# Editing an antibody Fv against a Pluralibacter gergoviae protein

The starting design was an antibody Fv directed at the carboxypeptidase regulatory-like domain-containing protein of Pluralibacter gergoviae. All structures and binding changes were computed, not measured in the lab.

Target: MSGHRIYPQLILMAALMLSGCVFHDYDTPAVEGTLTERSQPLSDVRVFLESGSQRQETRTDSQGHFAFAGQGSWKVFIPVGPQDRMSRWSVLIARPSGEITAYKEGGIGGPFSGYSRSDSVRLTCDLARADENNQMAAPGAVCR

Starting design: VH: QVQLQESGPGLVKPSETLSLTCTVSGFTISGRSWHWVRQAPGKGLEWLGVITAFGGTYYNTPFTSRLTISVDTSKNQFSLKLSSVTAADTAVYYCARFDGASRFHWGQGTLVTVSS VL: EIVLTQSPDFQSVTPKEKVTITCRASQSDDAFLHWYQQKPDQSPKLLIKHDSTLVSGIPSRFSGSGSGTDFTLTINSLEAEDAATYYCQQNEDYPLTFGQGTKLEIK

Structure prediction before any mutation:
């Protein structure tokens, strides 16, 4: 029976799977910013922070200010083979014509390439940039 | 601040192995992905490959038989070896970080000349 | 593999004019595209990340736009110091790829 070699390898693979790290990090940084149109603050506008299937919502205040805490999640890391991680998150602004993707960030990185609790992004958003171009192709045209 | 610095011989003889090391400071190397890029004189940028956490690698197709990227976590370094070099491998070699979380860092680059 | 094709390969431009450089990806609309400026004997310098986000410290005359497979770098009022070679890059999928480059000269 050659199962000895298979069984030890299966036990090792199972032990690696069982000893895999469950860890927490952030899929988004903390995000805050201001929303204007032609330099005039837009109050009470719905703003969203999306990452994967998760979405947070807030509203701008009287000075156009909005803020999100970073979105965290638990991940599993198994130290076998390539462990590339795609991250992706966006800020969206609700308008009568629909949602505008105002900012996006992402790409491929290592398994620990997520954000820390202290990471933050500050955005300056002006809807006039989107309207003037009549192009909604890329989100950084609205927020910077 | 994260800094990357290439080091290694600037001259390599044809058919020998080009060997470079990237020293990372201001950040721990483990658990992250690290890249090599080169640029032949007067030419564009060419991605060579990446090493990920625990030594997983992906090499660009032209280099799969000649390229080895490795990491030394104790020295916070990662390395490039390119075997069987020719004059076509003369280039500026950059080490780099291209994390998907907006962490883009380039080394200063080091010219390696392949010549008799 | 995502192939990036830039246009034009070369452009000679009068100062203060608007310059547009395009980058076309061979595949799907989810690529995150980055733009670099490179001057002779220097490392590439990131200008625009994730299609359109201006990197801190980069002059506001630079902008990026586009999505899907078609992306544009714009210099609204060219300065003499903008003479350089420009590259687009994607980091959505391995192998990571660069455009072939666009060389800008000042007339």
């Amino acid at each position: 029976m050659s199962g000895h070699r298979i069984y030890p390898q299966l036990i090792l693979m199972a032990a690696l799977m069982l000893s895999g790290c469950v860890f927490h990090d952030y899929d988004t940084p903390a995000v805050e910013g201001t929303l204007t149109e032609r330099s005039q603050p837009l109050s009470d506008v719905r703003v969203f922070l999306e990452s994967g299937s998760q979405r947070q919502e807030t509203r701008t205040d009287s000075q156009g200010h909005f803020a999100f805490a970073g979105q965290g999640s638990w991940k599993v890391f198994i130290p076998v083979g390539p462990q590339d991680r795609m991250s992706r998150w966006s800020v969206l602004i609700a308008r009568p014509s629909g949602e505008i993707t105002a900012y996006k960030e992402g790409g491929i990185g290592g398994p620990f390439s997520g954000y820390s609790r202290s990471d933050s992004v500050r955005l300056t958003c002006d809807l006039a940039r989107a309207d003037e171009n009549n192009q909604m192709a890329a989100p950084g045209a609205v927020c910077r | 601040q994260v800094q990357l610095q290439e080091s290694g011989p600037g001259l390599v003889k044809p058919s020998e192995t080009l060997s470079l090391t990237c020293t990372v400071s201001g950040f721990t190397i483990s658990g992250r992905s690290w890249h090599w890029v080169r640029q032949a004189p007067g030419k564009g940028l060419e991605w060579l490959g990446v090493i990920t956490a625990f030594g997983g690698t992906y090499y660009n197709t032209p280099f799969t038989s000649r390229l080895t990227i490795s990491v030394d976590t104790s020295k916070n370094q990662f390395s490039l070896k390119l075997s069987s070099v020719t004059a076509a491998d003369t280039a500026v070699y950059y080490c780099a970080r291209f994390d998907g979380a907006s962490r883009f860092h380039w080394g200063q680059g080091t010219l390696v000349t392949v010549s008799s | 593999e995502i192939v990036l094709t830039q246009s034009p390969d070369f452009q000679s431009v009068t100062p203060k004019e608007k310059v547009t450089i395009t980058c076309r990806a061979s595949q799907s609309d989810d690529a995150f595209l980055h733009w670099y400026q490179q001057k002779p004997d220097q490392s590439p310098k990131l200008l625009i990340k994730h299609d359109s986000t201006l990197v801190s410290g980069i002059p506001s005359r630079f902008s990026g736009s586009g999505s899907g497979t078609d992306f544009t770098l714009t210099i609204n009022s060219l300065e003499a110091e903008d003479a350089a070679t420009y590259y687009c890059q994607q980091n959505e999928d391995y192998p990571l790829t660069f455009g072939q480059g666009t060389k800008l000269e000042i007339k």

H: and L: mark the binder's heavy and light chains, and target residues carry no prefix. Numbering is sequential along each chain.

In the starting model, the light chain lay mainly against the target's strands. L:F32 rested on R88 and K104 through G106, L:D30 and L:E92 formed salt bridges with R88, and L:D51 paired with K104. L:N91 shared a backbone hydrogen bond with I108.

The heavy chain mostly met loops. H:R32 and H:S33 hydrogen-bonded to the backbones of F112 and G110, respectively, H:A101 lay against Y115, and H:R103 paired with D119. H:S102 reached the strand residue E105.

## Step 1: H:D99→M + H:A101→Y + L:N91→Y

The predicted effect of these edits on binding was strongly detrimental. Previously, H:D99 had grazed G109 and S113, while H:A101 met Y115 and L:N91 held I108. The variant could not be placed reliably, so its contacts were unknown. Three larger side chains may have crowded the interface. The start remained the working design.

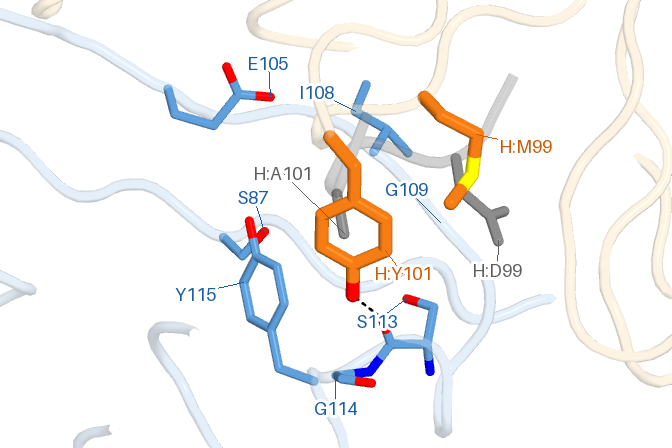
H:A101→Y and H:D99→M are shown near S87, E105, I108 and Y115, with old side chains gray, new ones orange and target residues blue. Dashes in these pictures mark polar contacts in a single prediction; the text goes by what most predictions agree on, which may be fewer bonds.

## Step 2: H:A53→L + L:D93→S

According to the prediction, this pair made the binder better at holding the target. H:A53 had brushed P111, and the leucine brushed F112 instead. L:S93, like the aspartate before it, only skimmed I108. Such faint contacts did not explain the gain. Both edits entered the working design.

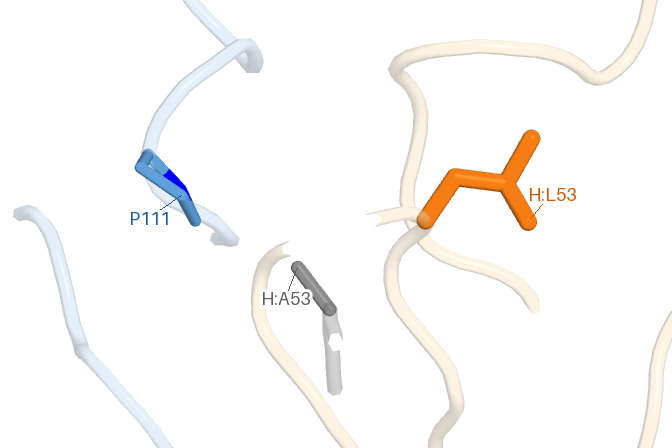
H:A53→L is shown beside the target's P111.

## Step 3: L:A31→F

The binder bearing L:A31→F underperformed the working design in the prediction. The alanine in CDR-L1 had no lasting target contact. The new ring just reached R88, and the L:D30 backbone gained a hydrogen bond to that arginine. Neither change accounted for the decline, and alanine stayed.

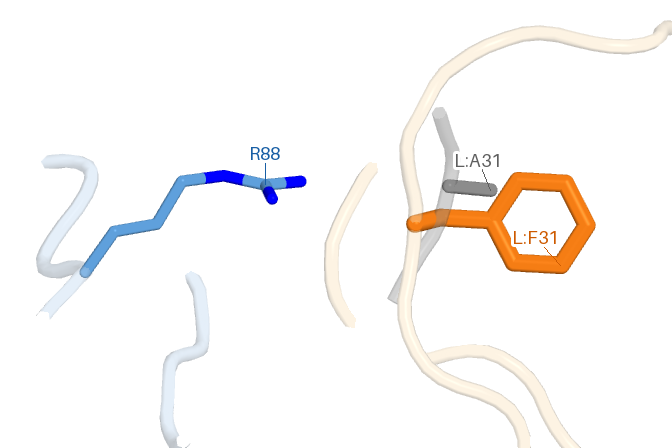
L:A31→F is shown beside the target's R88.

## Step 4: H:F54→S + H:A101→F + L:N91→D

In summary, these edits were a large predicted setback. H:S54 gave up the phenylalanine's packing against F112, L:D91 lost the backbone bond to I108, and H:F101 touched E105 as well as Y115. The binder shifted, breaking the H:R103 salt bridge to D119, among other contacts. New links, including L:K49 to E105, apparently did not compensate. No single edit could be blamed, and none was kept.

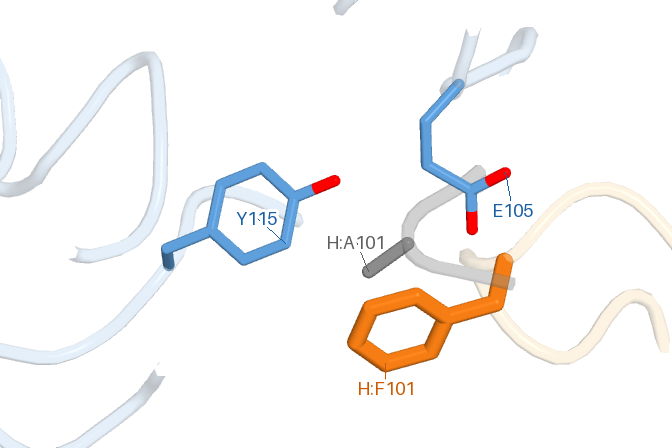
H:A101→F is shown with the target's E105 and Y115.

## Step 5: H:D99→Y + L:F32→L

The computed effect of this pair on binding was detrimental. H:Y99 hydrogen-bonded to S87 and the S113 backbone, where aspartate had made only a glancing contact. L:L32 kept R88 and G106 but lost the ring's contact with E105. Losing a broad aromatic face may have outweighed the new bonds, although neither edit was tested alone. Both were dropped.

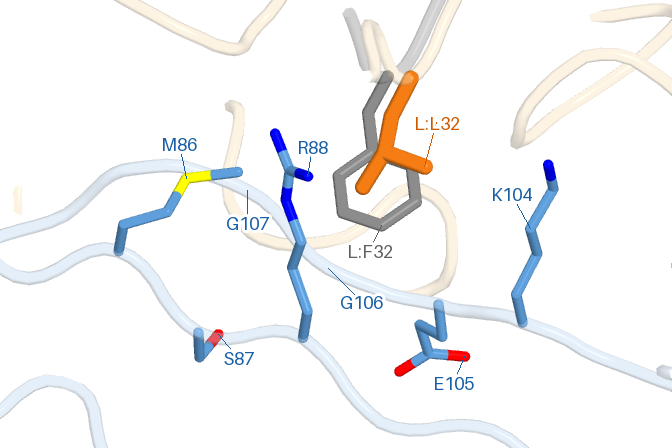
L:F32→L is shown among target residues including R88, E105 and G106.

## Step 6: H:F54→S + L:F32→L

The prediction was that these edits made the binder worse at holding the target. H:S54 still lay against F112, while L:L32 exchanged E105 for M86 and retained R88 and G106. Both positions thus stayed in contact, but the smaller side chains probably covered less surface. The working design kept both rings.

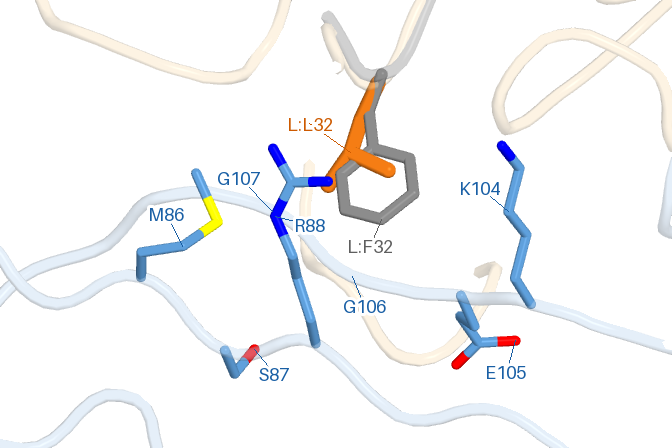
L:F32→L is shown near the target's M86, R88, E105 and G106.

## Step 7: H:T52→E

The binder bearing H:T52→E was predicted to outperform the working design. Threonine in CDR-H2 had simply rested against G110, whereas glutamate hydrogen-bonded to its backbone. Glycine leaves its backbone accessible, which plausibly suited a longer side chain able to accept a hydrogen bond. H:R32 lost a bond to the G114 backbone, but the edit was carried forward.

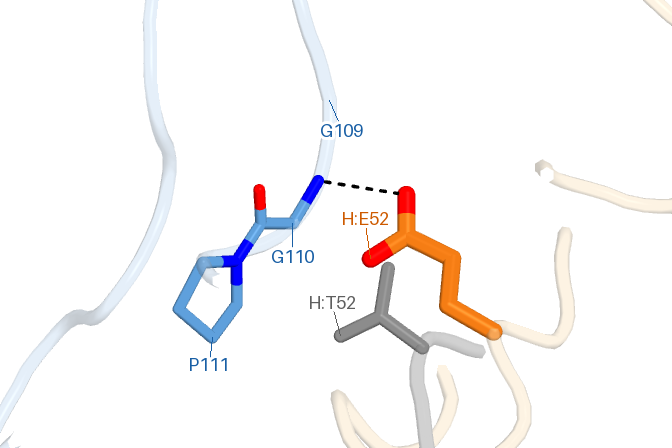
H:T52→E is shown beside the target's G109, G110 and P111.

## Step 8: L:A31→F

On the updated working design, this edit amounted to a predicted setback. Neither alanine nor phenylalanine engaged the target steadily. Nearby, L:F32 traded M86 for K104, and L:H50 stopped packing against G106. H:R32 and L:S52 gained bonds to the target's backbone. The ring may have disturbed its neighbors without finding a seat itself, and it was not retained.

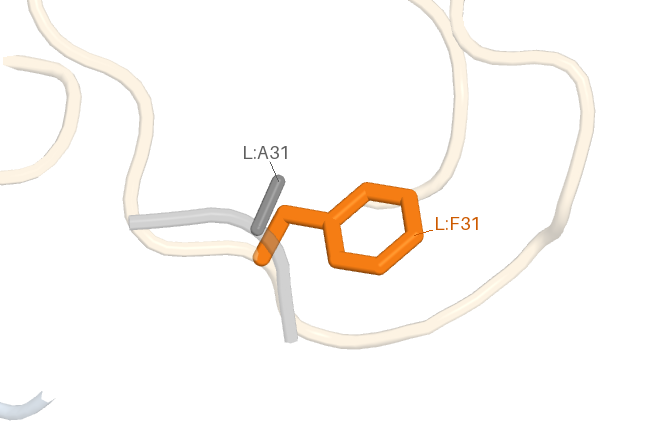
L:A31→F is shown with no target residue close enough to draw.

## Step 9: H:F54→S + L:F32→L + L:N91→D

The modelled effect of this combination on binding was severely detrimental. H:S54 remained against F112, and L:D91 kept the I108 backbone bond while adding contacts to G107 and I108. L:L32, however, retained only G106, losing M86, R88 and E105. That shrunken patch was one plausible cause, and the new charge on L:D91 was another. All three edits were discarded.

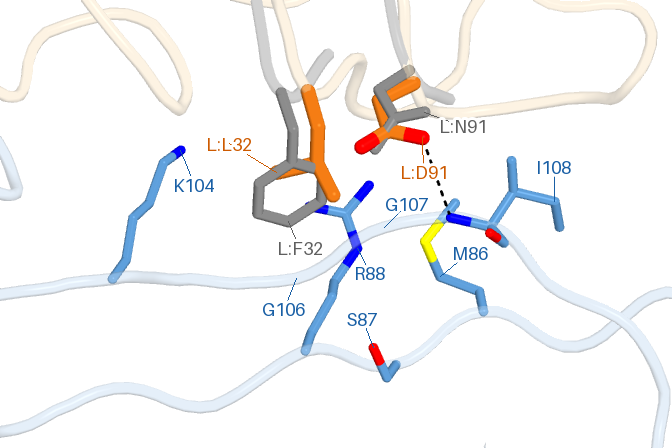
L:F32→L and L:N91→D are shown near the target's M86, R88 and G106 through I108.

## Step 10: L:N91→D

By the prediction, this edit alone left the binder worse at holding the target. The backbone bond to I108 survived, but L:D30 lost its salt bridge to R88. Aspartate resembles asparagine in shape, yet it is charged and lacks the amide's hydrogen-bond donor. That probably suited the backbone carbonyls of this glycine-rich strand poorly. Asparagine stayed.

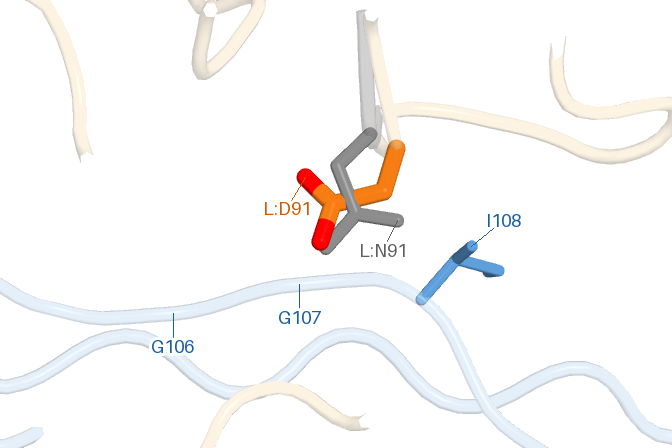
L:N91→D is shown beside the target's G106, G107 and I108.

## Step 11: H:G100→R

The binder bearing H:G100→R performed much like the working design in the model. Glycine in CDR-H3 had bonded to Y115 through its backbone. Arginine lay against Y115 and hydrogen-bonded to S87, S113 and the I108 backbone, while L:H50 lost its bond to G106. That loss, or the cost of ordering a long charged side chain, may have cancelled the gains. Glycine was retained.

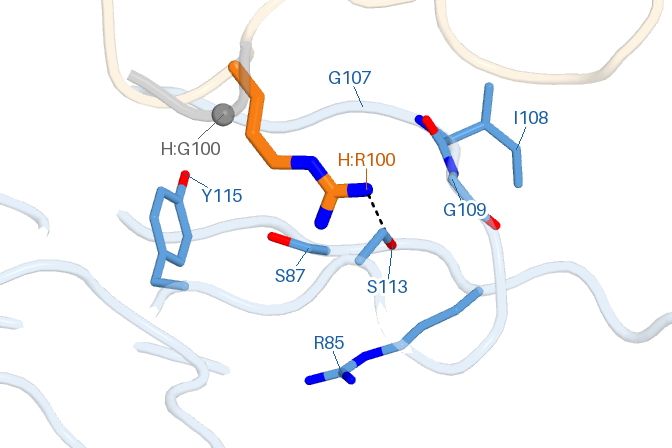
H:G100→R is shown among target residues including S87, I108, S113 and Y115.

## Step 12: H:R32→F + H:S102→N + L:S93→G

Taken together, these edits were a computed setback. H:R32 had formed a salt bridge with D119 in the working design, and phenylalanine found no stable partner. H:N102 bonded to the G106 backbone instead of E105, while L:G93 skimmed I108 as serine had. The lost charge pair seemed the likeliest cause, though it was not isolated. The set was dropped.

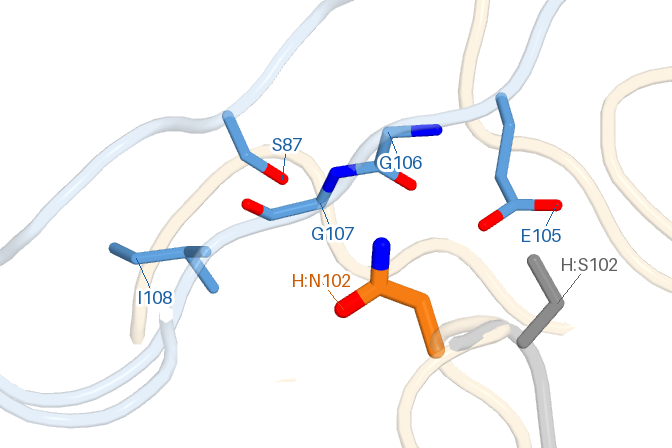
H:S102→N is shown near the target's E105 and G106, with the old binder laid onto the new pose.

## Step 13: H:S102→H

The predicted effect of H:S102→H on binding was neutral. Serine's hydrogen bond to E105 disappeared, and histidine made no consistent contact in its place. This suggested that the bond contributed little, perhaps because water could replace it. The working design kept serine.

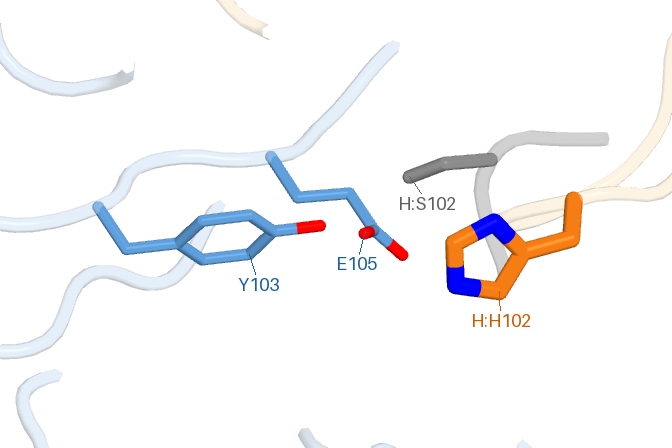
H:S102→H is shown with the target's Y103 and E105.

## Step 14: H:R32→P + H:S102→E + L:S52→T

According to the model, these edits weakened the binder's hold on the target. H:P32 lost the D119 salt bridge, H:E102 lost the E105 bond, and L:T52 bonded to the backbone of P139 instead of G140. Since the E105 bond had seemed dispensable, suspicion again fell on removing arginine, although proline's rigidity or repulsion between the glutamates could also have mattered. None was kept.

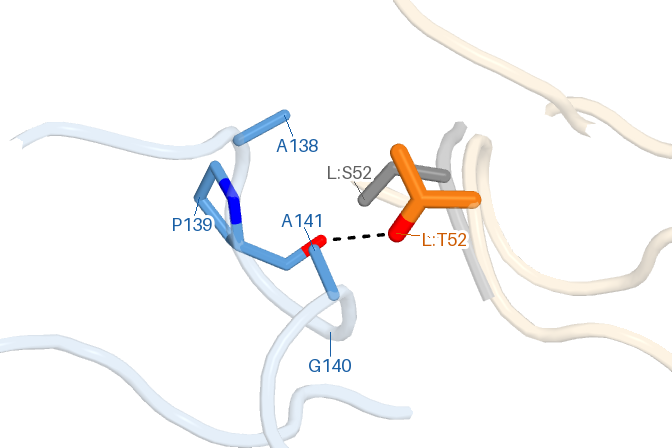
L:S52→T is shown beside the target's A138 through A141.

## Step 15: L:D29→I + L:A31→F + L:L96→M

The binder bearing these edits outperformed the working design in the prediction. Where alanine had made no steady contact, L:F31 settled against R88, K104 and E105. L:I29 stayed off the target and L:M96 grazed I108, like their predecessors. New hydrogen bonds joined L:K49 to Y103, L:H50 to the K104 backbone and L:T53 to the G140 backbone, although L:F32, L:H50 and L:D51 each lost some packing.

Because L:A31→F alone had twice fared worse, its companions may have helped seat the ring or contributed independently. All three were carried forward.

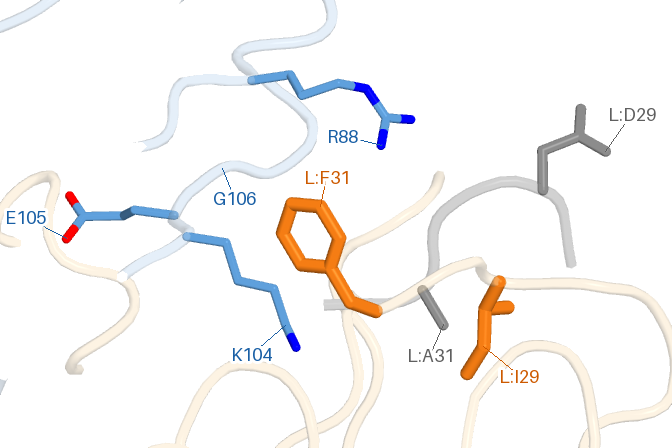
L:A31→F and L:D29→I are shown with the target's R88, K104, E105 and G106.

## The final design

The best design combined H:T52→E + H:A53→L + L:D29→I + L:A31→F + L:D93→S + L:L96→M. Its predicted binding was far better than that of the start, and its interface was modelled with confidence.

Final design: VH: QVQLQESGPGLVKPSETLSLTCTVSGFTISGRSWHWVRQAPGKGLEWLGVIELFGGTYYNTPFTSRLTISVDTSKNQFSLKLSSVTAADTAVYYCARFDGASRFHWGQGTLVTVSS VL: EIVLTQSPDFQSVTPKEKVTITCRASQSIDFFLHWYQQKPDQSPKLLIKHDSTLVSGIPSRFSGSGSGTDFTLTINSLEAEDAATYYCQQNESYPMTFGQGTKLEIK

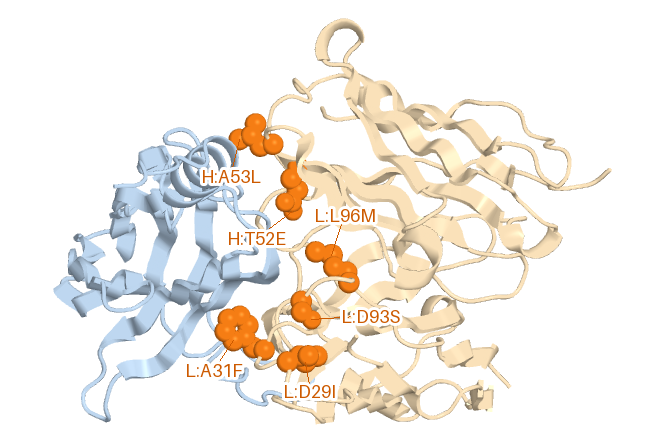
The whole final complex is shown with the target pale blue, the binder pale orange and the side chains that differ from the start as orange spheres.

## What this target wanted from a binder

Along the target's strands, the predictions favored aromatic packing flanked by acids: L:F32 over R88 and G106, with L:D30 and L:D51 pairing with R88 and K104. A second ring, L:F31, was favored only alongside L:I29 and L:M96. The target's glycine-rich backbone took hydrogen bonds from L:H50, the neutral L:N91 and H:E52. On the loops, the preferred designs kept the positive H:R32 by D119 and the aromatic H:F54 against F112.

The predictions disfavored aspartate in place of L:N91, and L:A31→F on its own. They also disfavored combinations that shrank L:F32 or H:F54, replaced H:R32 or put a large ring in place of H:A101, though those edits were never isolated. Extra contacts alone, as with H:G100→R, did not ensure better predicted binding.